# Fitting a nanobody to ribosomal silencing factor RsfS

The nanobody covers a surface of Bacteroidota RsfS where strands, helices and loops present aromatic and aliphatic side chains alongside charged ones.

Target sequence: MITHDLRVMADAMLDKKAQNVIDIDLRPLGTAITDHFMICNADSTTNVNAIADNVIKMMREEGRKPIRTQGMENNFWIILDYGDIVAHIFLTEYREFYRLEDLWADAPHKEYKPRRVPKTKKTVTDAE

Starting nanobody: DVQLVESGGGLVQAGGSLRLSCAASGFTFSSYIMYWGRQAPGKGREWVSGIDRSGRNTAYASSVKGRFTISRDNAKNTLYLQMNNLKPEDTALYYCARVDPLRGPDFDYWGQGTQVTVSS

Folding the sequences together gives this model.
Amino acid sequence: MITHDLRVMADAMLDKKAQNVIDIDLRPLGTAITDHFMICNADSTTNVNAIADNVIKMMREEGRKPIRTQGMENNFWIILDYGDIVAHIFLTEYREFYRLEDLWADAPHKEYKPRRVPKTKKTVTDAE
Amino acid sequence: DVQLVESGGGLVQAGGSLRLSCAASGFTFSSYIMYWGRQAPGKGREWVSGIDRSGRNTAYASSVKGRFTISRDNAKNTLYLQMNNLKPEDTALYYCARVDPLRGPDFDYWGQGTQVTVSS
């Protein structure tokens, strides 16, 4: 289920301290590129690589492998293409230069935060 | 074999307009996201505007939003930038680039650029 896979990917990114983890849902735009972009950044190439490795590891535990990977030789902009979801892991300078999410500003965006669910409360509507 | 050739630059007075063109050849133009960027003397490269493959979605740097309009004609393999209400701060070498968000920067190609000079 794509919603579950997006959460697994976002958690993998957040586990390695990825910044500004967002999902862009491309489906309403009808571009036929892919269904989702998952985008994040980090301030060092070492951390960019660590994020990518963890995404691959955690997605493999869900039975998914990337169709194609790109950018792991220099870690400036890593692409992990799963077909319906394309992960973009940027060195911060490269995210700011390419501004990929600005091209899709009209698409639904969702930011991901570390999951924290109190054991005694399961609904967001209880937060008054 | 891939070529991006910018044209339409020149000297213009502040408040004026220019229309830049970028002629593409050697690849399937309609398959690529296209960008305009610029570089003023002694400064780093600045992203100006981007357009998706169909031309439906566009984005602009805050410094040019409302004054510049990006467009493309996939039948003519041409990218455009209409620049209105030009300011001296817009003086730069303007270049187009192709970007493939599924393949990343290894498949980026940048044109040589066209000079825009805005006099006060």
């Amino acid at each position: 289920m794509i919603t579950h896979d997006l959460r697994v990917m976002a958690d993998a990114m957040l586990d390695k301290k990825a910044q500004n983890v967002i999902d862009i849902d491309l489906r309403p735009l009808g571009t036929a590129i892919t269904d989702h972009f998952m985008i994040c950044n980090a301030d060092s190439t070492t951390n960019v690589n660590a994020i990518a490795d963890n995404v691959i590891k955690m997605m493999r535990e869900e039975g998914r492998k990337p169709i194609r990977t790109q950018g792991m030789e220099n870690n400036f902009w890593i692409i992990l293409d799963y077909g319906d979801i394309v992960a973009h892991i940027f060195l911060t300078e490269y995210r700011e230069f390419y501004r990929l999410e600005d091209l899709w500003a009209d698409a639904p965006h969702k930011e991901y935060k570390p999951r924290r669910v109190p054991k005694t409360k399961k609904t967001v509507t209880d937060a008054e | 074999d891939v070529q991006l050739v910018e044209s339409g630059g020149g000297l213009v007075q502040a408040g004026g307009s220019l229309r830049l063109s970028c002629a593409a050849s050697g690849f399937t133009f309609s398959s690529y996201i296209m960008y305009w960027g610029r570089q003023a003397p002694g400064k780093g490269r600045e992203w100006v505007s981007g357009i998706d493959r169909s031309g439906r979605n566009t984005a602009y740097a805050s410094s040019v939003k409302g004054r510049f309009t990006i467009s493309r004609d996939n039948a003519k393999n041409t990218l455009y930038l209409q620049m209105n209400n030009l300011k001296p701060e817009d003086t730069a070498l303007y270049y187009c680039a192709r970007v493939d968000p599924l393949r990343g920067p290894d498949f980026d190609y940048w044109g040589q650029g066209t000079q825009v000079t805005v006099s006060s």

All structures and binding outcomes here are computed, not measured. Numbering runs sequentially along each chain rather than by an antibody scheme. Each round makes substitutions in the parent, the best design so far, and is compared with it.

## p.Val99Trp and p.Gly104Asp

What do p.Val99Trp and p.Gly104Asp do in CDR3?

Predicted affinity falls sharply. The parent's Val99 rests against target Trp77 and Tyr98, while Gly104 grazes target Trp77 and Ile79. The variant cannot be placed reliably; crowding by tryptophan or a charge beside nonpolar groups could be responsible.

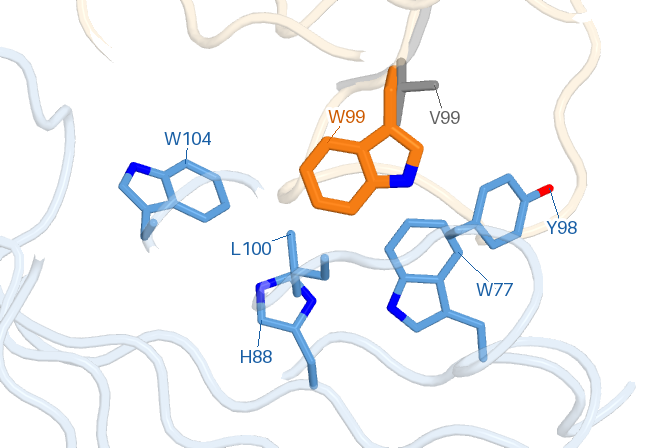
p.Val99Trp near target Trp77 and Tyr98, with the old side chain gray, the new one orange and target residues blue. Here and below, any dashes link polar atoms that lie close in one sampled model; the text goes by what most predictions agree on, which may be fewer bonds.

## p.Tyr35Leu and p.Leu102Gly

How does p.Tyr35Leu in CDR1 fare with p.Leu102Gly in CDR3?

Computed binding goes far down, and no dependable complex emerges. The pair removes Tyr35's hydrogen bond to the backbone of target Tyr98, along with the leucine side chain that meets target Ile33 and Val86. Either loss may matter.

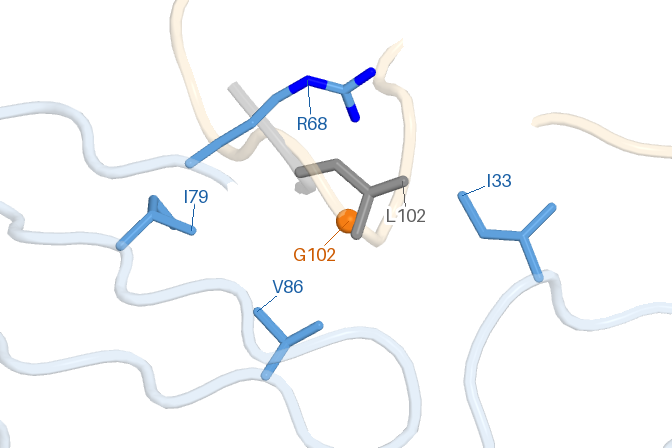
p.Leu102Gly with target Ile33, Arg68, Ile79 and Val86.

## p.Pro105Met

What follows from p.Pro105Met in CDR3?

Predicted affinity rises, and the substitution is kept. Proline contacts only target Trp77, whereas methionine also reaches Phe76, Tyr94 and Tyr98. Its flexible, sulfur-containing side chain probably molds itself to this aromatic cluster.

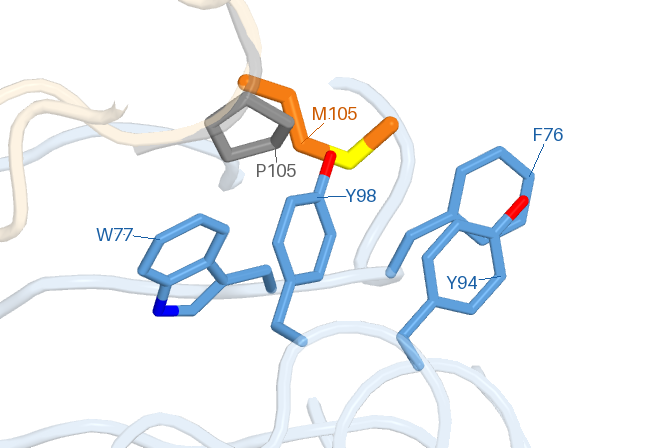
p.Pro105Met among target Phe76, Trp77, Tyr94 and Tyr98.

## p.Arg53Trp and p.Arg103Leu

What happens when p.Arg53Trp and p.Arg103Leu remove positive charges?

The design is predicted to bind better and becomes the parent. In CDR2, Trp53 gives up arginine's hydrogen bond to the target's Thr31 backbone, but keeps target Ile33 and adds Trp104. Binder Leu103 lies against target Arg68, where arginine had brought like charges together. Aromatic packing and relief of repulsion may both contribute.

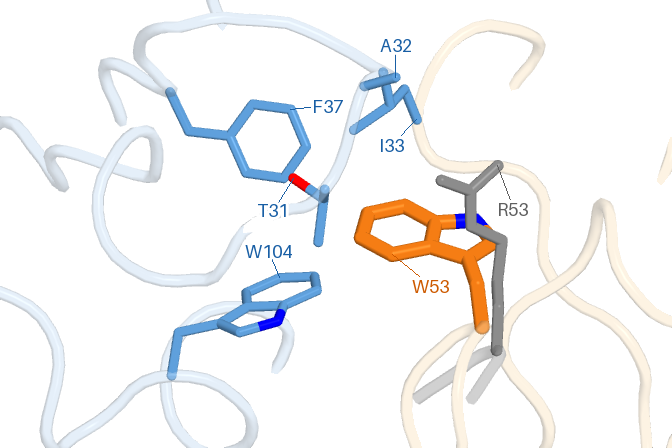
p.Arg53Trp beside target Thr31, Ile33 and Trp104.

## p.Leu102Gly

What does p.Leu102Gly do alone?

Computed binding goes down steeply. Contact with target Ile33 and Val86 disappears, and glycine only skims the region around target Gln70. Binder Pro101 also leaves target Phe37 and Leu100, suggesting that the leucine anchors this stretch of CDR3.

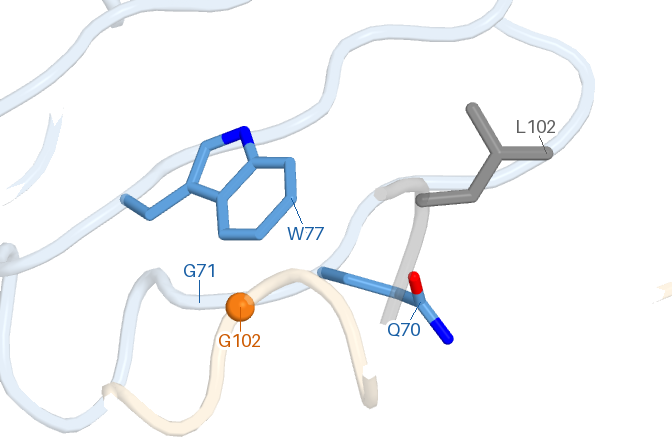
p.Leu102Gly near target Gln70, Gly71 and Trp77, with the old binder laid onto the new pose.

## p.Leu103Thr

How does the smaller, more polar side chain of p.Leu103Thr fare?

It is predicted to bind far worse. Threonine loses the packing against target Arg68, and binder Met105 slips from target Phe76 and Tyr94. Leucine's longer nonpolar reach may help seat the loop.

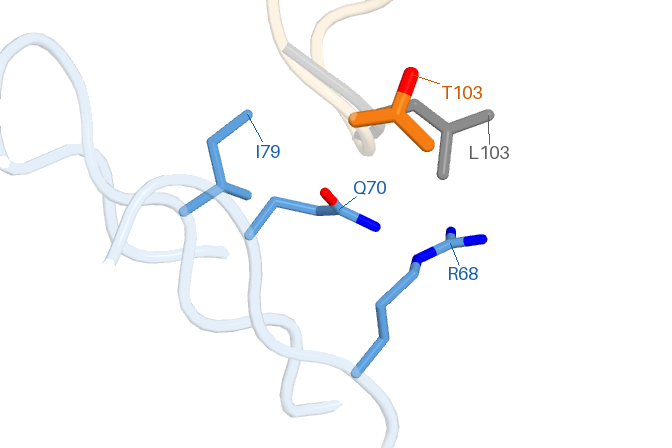
p.Leu103Thr with target Arg68, Gln70 and Ile79.

## p.Trp53Leu

What if p.Trp53Leu exchanges an aromatic side chain for an aliphatic one?

Predicted affinity falls a long way. Leucine still meets target Ile33 but misses Trp104, and binder Pro101 shifts off target Phe37 and Leu100. The broad ring apparently offers something that hydrophobicity alone does not.

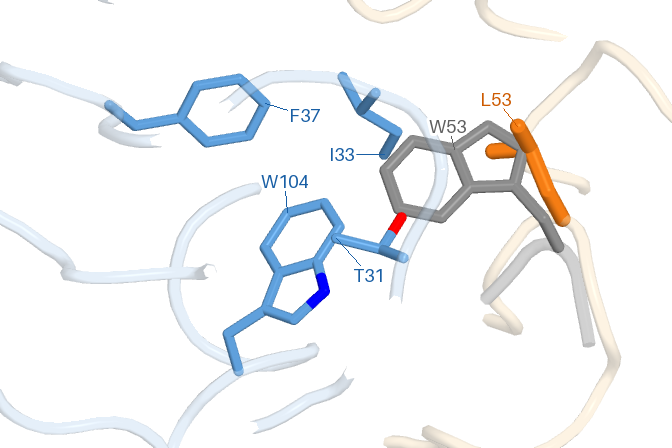
p.Trp53Leu near target Ile33, Phe37 and Trp104.

## p.Asp52Pro

What is the effect of p.Asp52Pro in CDR2?

Computed binding goes down heavily. Asp52 sits against target Trp104, which proline scarcely reaches, and binder Asn57 loses that ring too. Proline's constrained backbone may distort the loop.

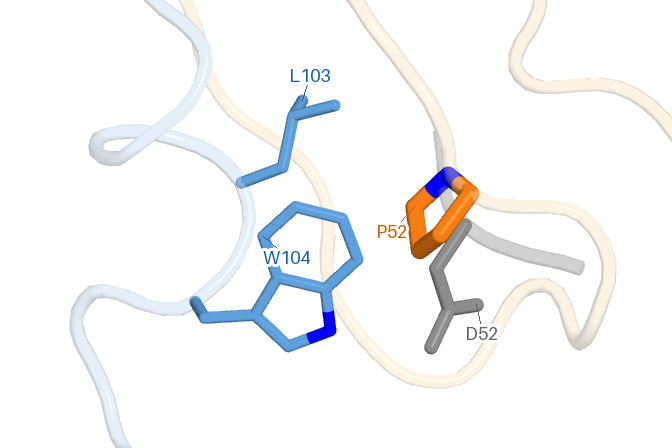
p.Asp52Pro beside target Leu103 and Trp104.

## p.Asp108Glu

What comes of lengthening a CDR3 acid with p.Asp108Glu?

Predicted affinity is about the same, so the parent stays. Both acids touch and hydrogen-bond to target Tyr98, which likely explains the tolerance, although binder Val99 loses its contact with that tyrosine.

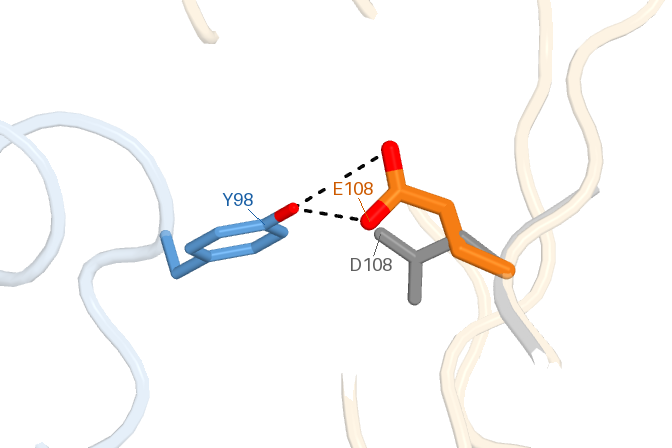
p.Asp108Glu next to target Tyr98.

## p.Trp53Asp and p.Met105Pro

How do p.Trp53Asp and the reversion p.Met105Pro act together?

The pair is predicted to bind worse. Asp53 gives up target Ile33 and Trp104 for a faint touch on Thr31, while Pro105 keeps target Trp77 and Tyr98 but not Phe76 or Tyr94. Reduced nonpolar contact at either site could be the cause.

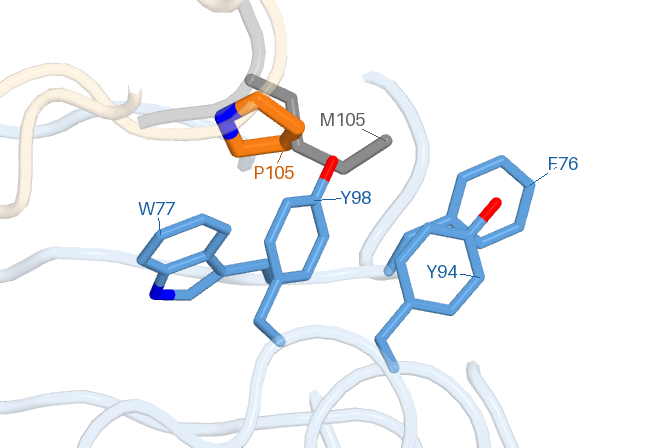
p.Met105Pro among target Phe76, Trp77, Tyr94 and Tyr98.

## p.Pro101Ala

What happens when p.Pro101Ala removes a ring from CDR3?

Predicted affinity falls markedly. Pro101 nestles against target Phe37 and Leu100; with alanine, the binder's placement is uncertain. Proline may supply both packing and a useful loop shape.

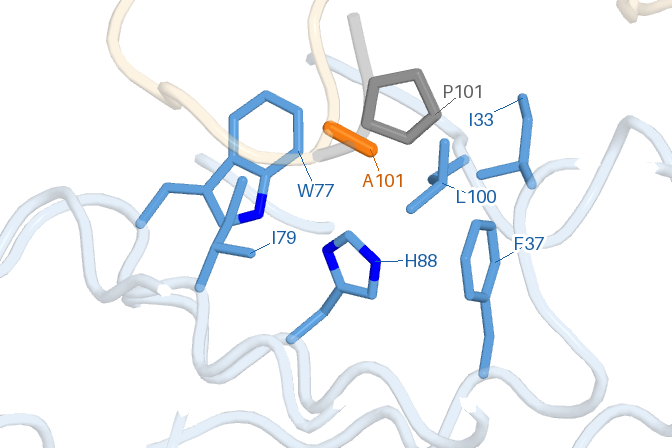
p.Pro101Ala with target Phe37, His88 and Leu100.

## p.Asn57Tyr

What does adding a ring to CDR2 with p.Asn57Tyr do?

Computed binding goes down. Tyrosine retains asparagine's contact with target Trp104 and adds Leu29, so the contacts do not explain the decline.

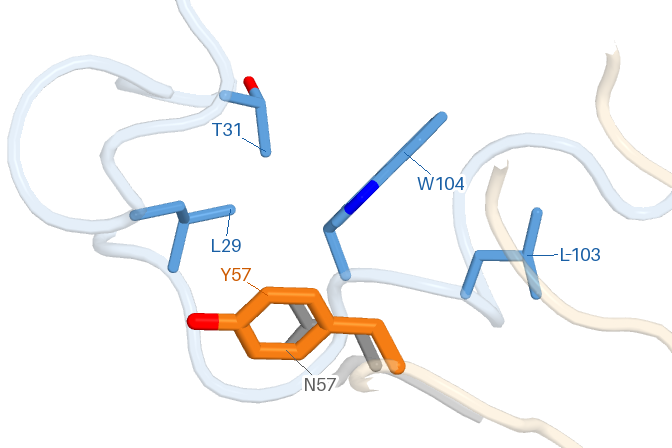
p.Asn57Tyr near target Leu29 and Trp104.

## p.Ala59Asn

How does CDR2 respond to p.Ala59Asn?

The design is predicted to bind much worse. Alanine fits against target Asp102 and Leu103, but asparagine keeps only Asp102. Binder Asp52, Trp53 and Pro101 also lose contacts, as though the larger polar group nudges the nanobody out of position.

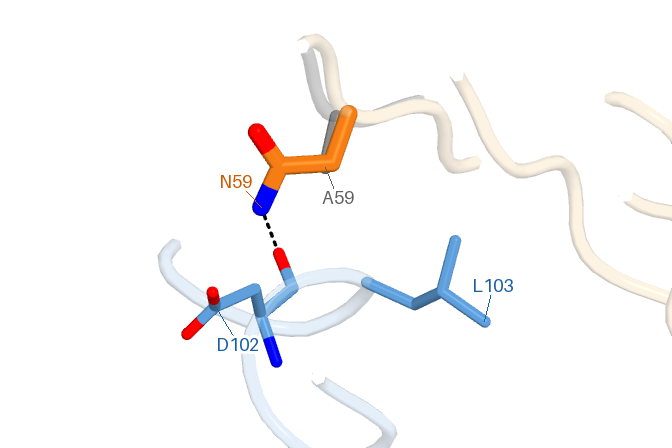
p.Ala59Asn beside target Asp102 and Leu103.

## p.Phe107Ser

What results from p.Phe107Ser in CDR3?

Computed binding goes up, and Ser107 joins the parent. Neither side chain touches the target consistently, and binder Tyr35 loses its packing against target Tyr98. The contacts leave this gain unexplained.

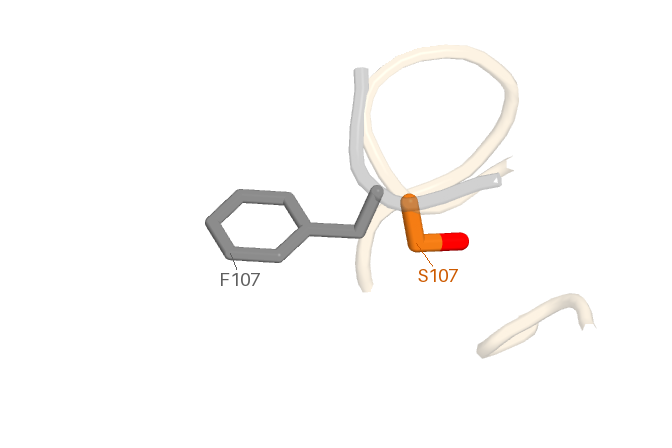
p.Phe107Ser, with no target residue close enough to draw.

## p.Leu102Met and p.Gly104Ile

What do p.Leu102Met and p.Gly104Ile do in combination?

Predicted affinity falls steeply. Methionine preserves contact with target Ile33 and Val86, and both new residues form backbone hydrogen bonds to target Gln70. However, binder Leu103 loses target Arg68, and binder Met105 loses target Phe76. Bulk in place of glycine may rearrange the loop, though neither substitution is tested alone.

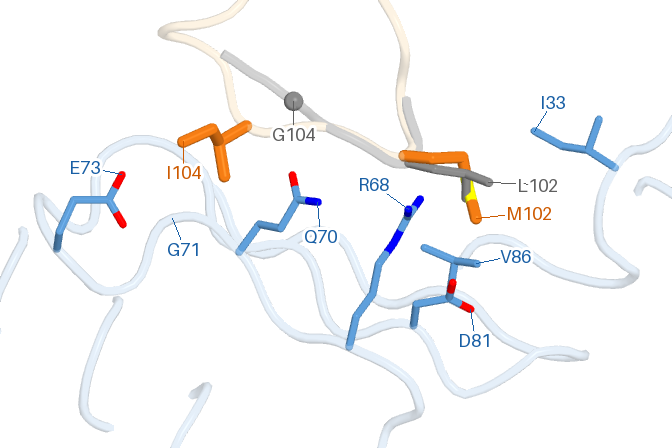
p.Leu102Met and p.Gly104Ile with target Ile33, Arg68, Gln70 and Val86.

## p.Thr58Ile

What is the consequence of p.Thr58Ile in CDR2?

Computed binding holds roughly steady, and threonine stays. Threonine only brushes target Leu103, and isoleucine does little more at target Asp102 and Leu103, consistent with a peripheral position.

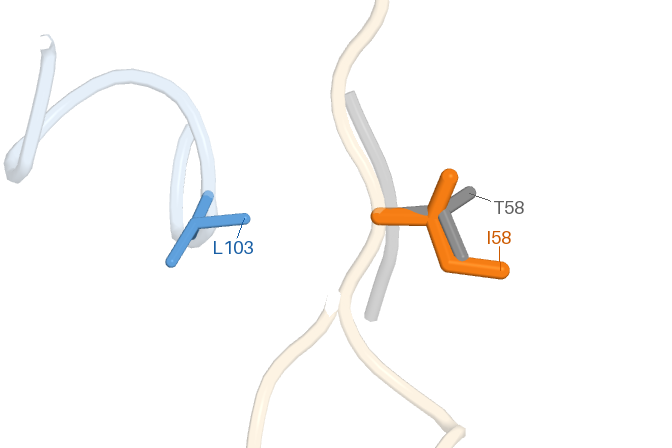
p.Thr58Ile near target Leu103.

## p.Pro101Val and p.Met105Trp

How does p.Pro101Val fare alongside p.Met105Trp?

This variant is predicted to bind far worse. Valine maintains contact with target Phe37 and Leu100, but tryptophan merely grazes the aromatic cluster, and binder Leu103 parts from target Arg68. The rigid ring may fit poorly, although losing proline could also matter.

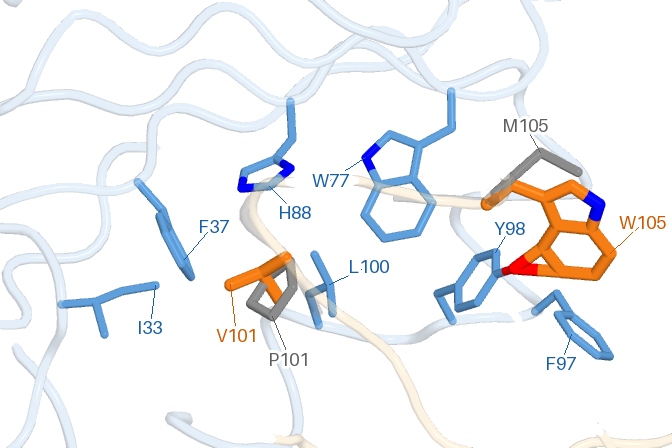
p.Pro101Val and p.Met105Trp with target Phe37, Trp77, Tyr98 and Leu100.

## The design with p.Arg53Trp, p.Arg103Leu, p.Pro105Met and p.Phe107Ser

The best design carries these four substitutions. It is predicted to bind far better than the starting nanobody, with a confidently modelled interface.

Final sequence: DVQLVESGGGLVQAGGSLRLSCAASGFTFSSYIMYWGRQAPGKGREWVSGIDWSGRNTAYASSVKGRFTISRDNAKNTLYLQMNNLKPEDTALYYCARVDPLLGMDSDYWGQGTQVTVSS

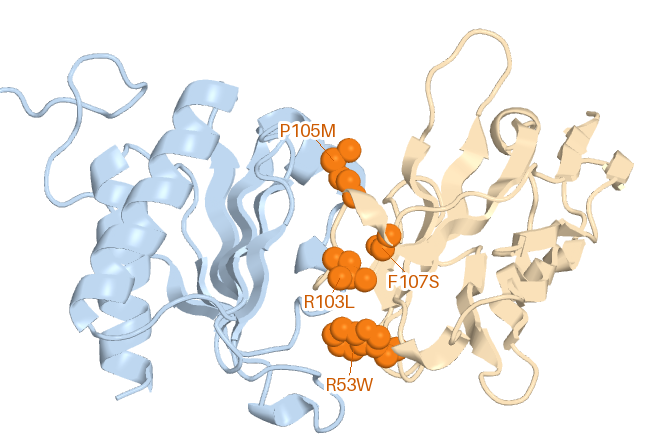
The whole final complex, with the target pale blue, the binder pale orange and side chains that differ from the start as orange spheres.

What does RsfS want from a binder?

The predictions favor a CDR3 with well-fitted nonpolar side chains: Pro101 on target Phe37 and Leu100, Leu102 on target Ile33 and Val86, Leu103 against target Arg68, and flexible Met105 in the aromatic cluster. Either acid at binder position 108 can hydrogen-bond to target Tyr98. Serine is favored over phenylalanine at 107, for no evident reason.

In CDR2, they favor aromatic Trp53 spanning target Ile33 and Trp104, Asp52 and Asn57 beside that same tryptophan, and small Ala59 against target Asp102 and Leu103.

They argue against shrinking binder Trp53, Pro101, Leu102 or Leu103, enlarging Asn57 or Ala59, and placing proline at 52. On the weaker evidence of paired substitutions, they also disfavor a positive charge near target Arg68, tryptophan at binder position 99 or 105, and replacing binder Gly104.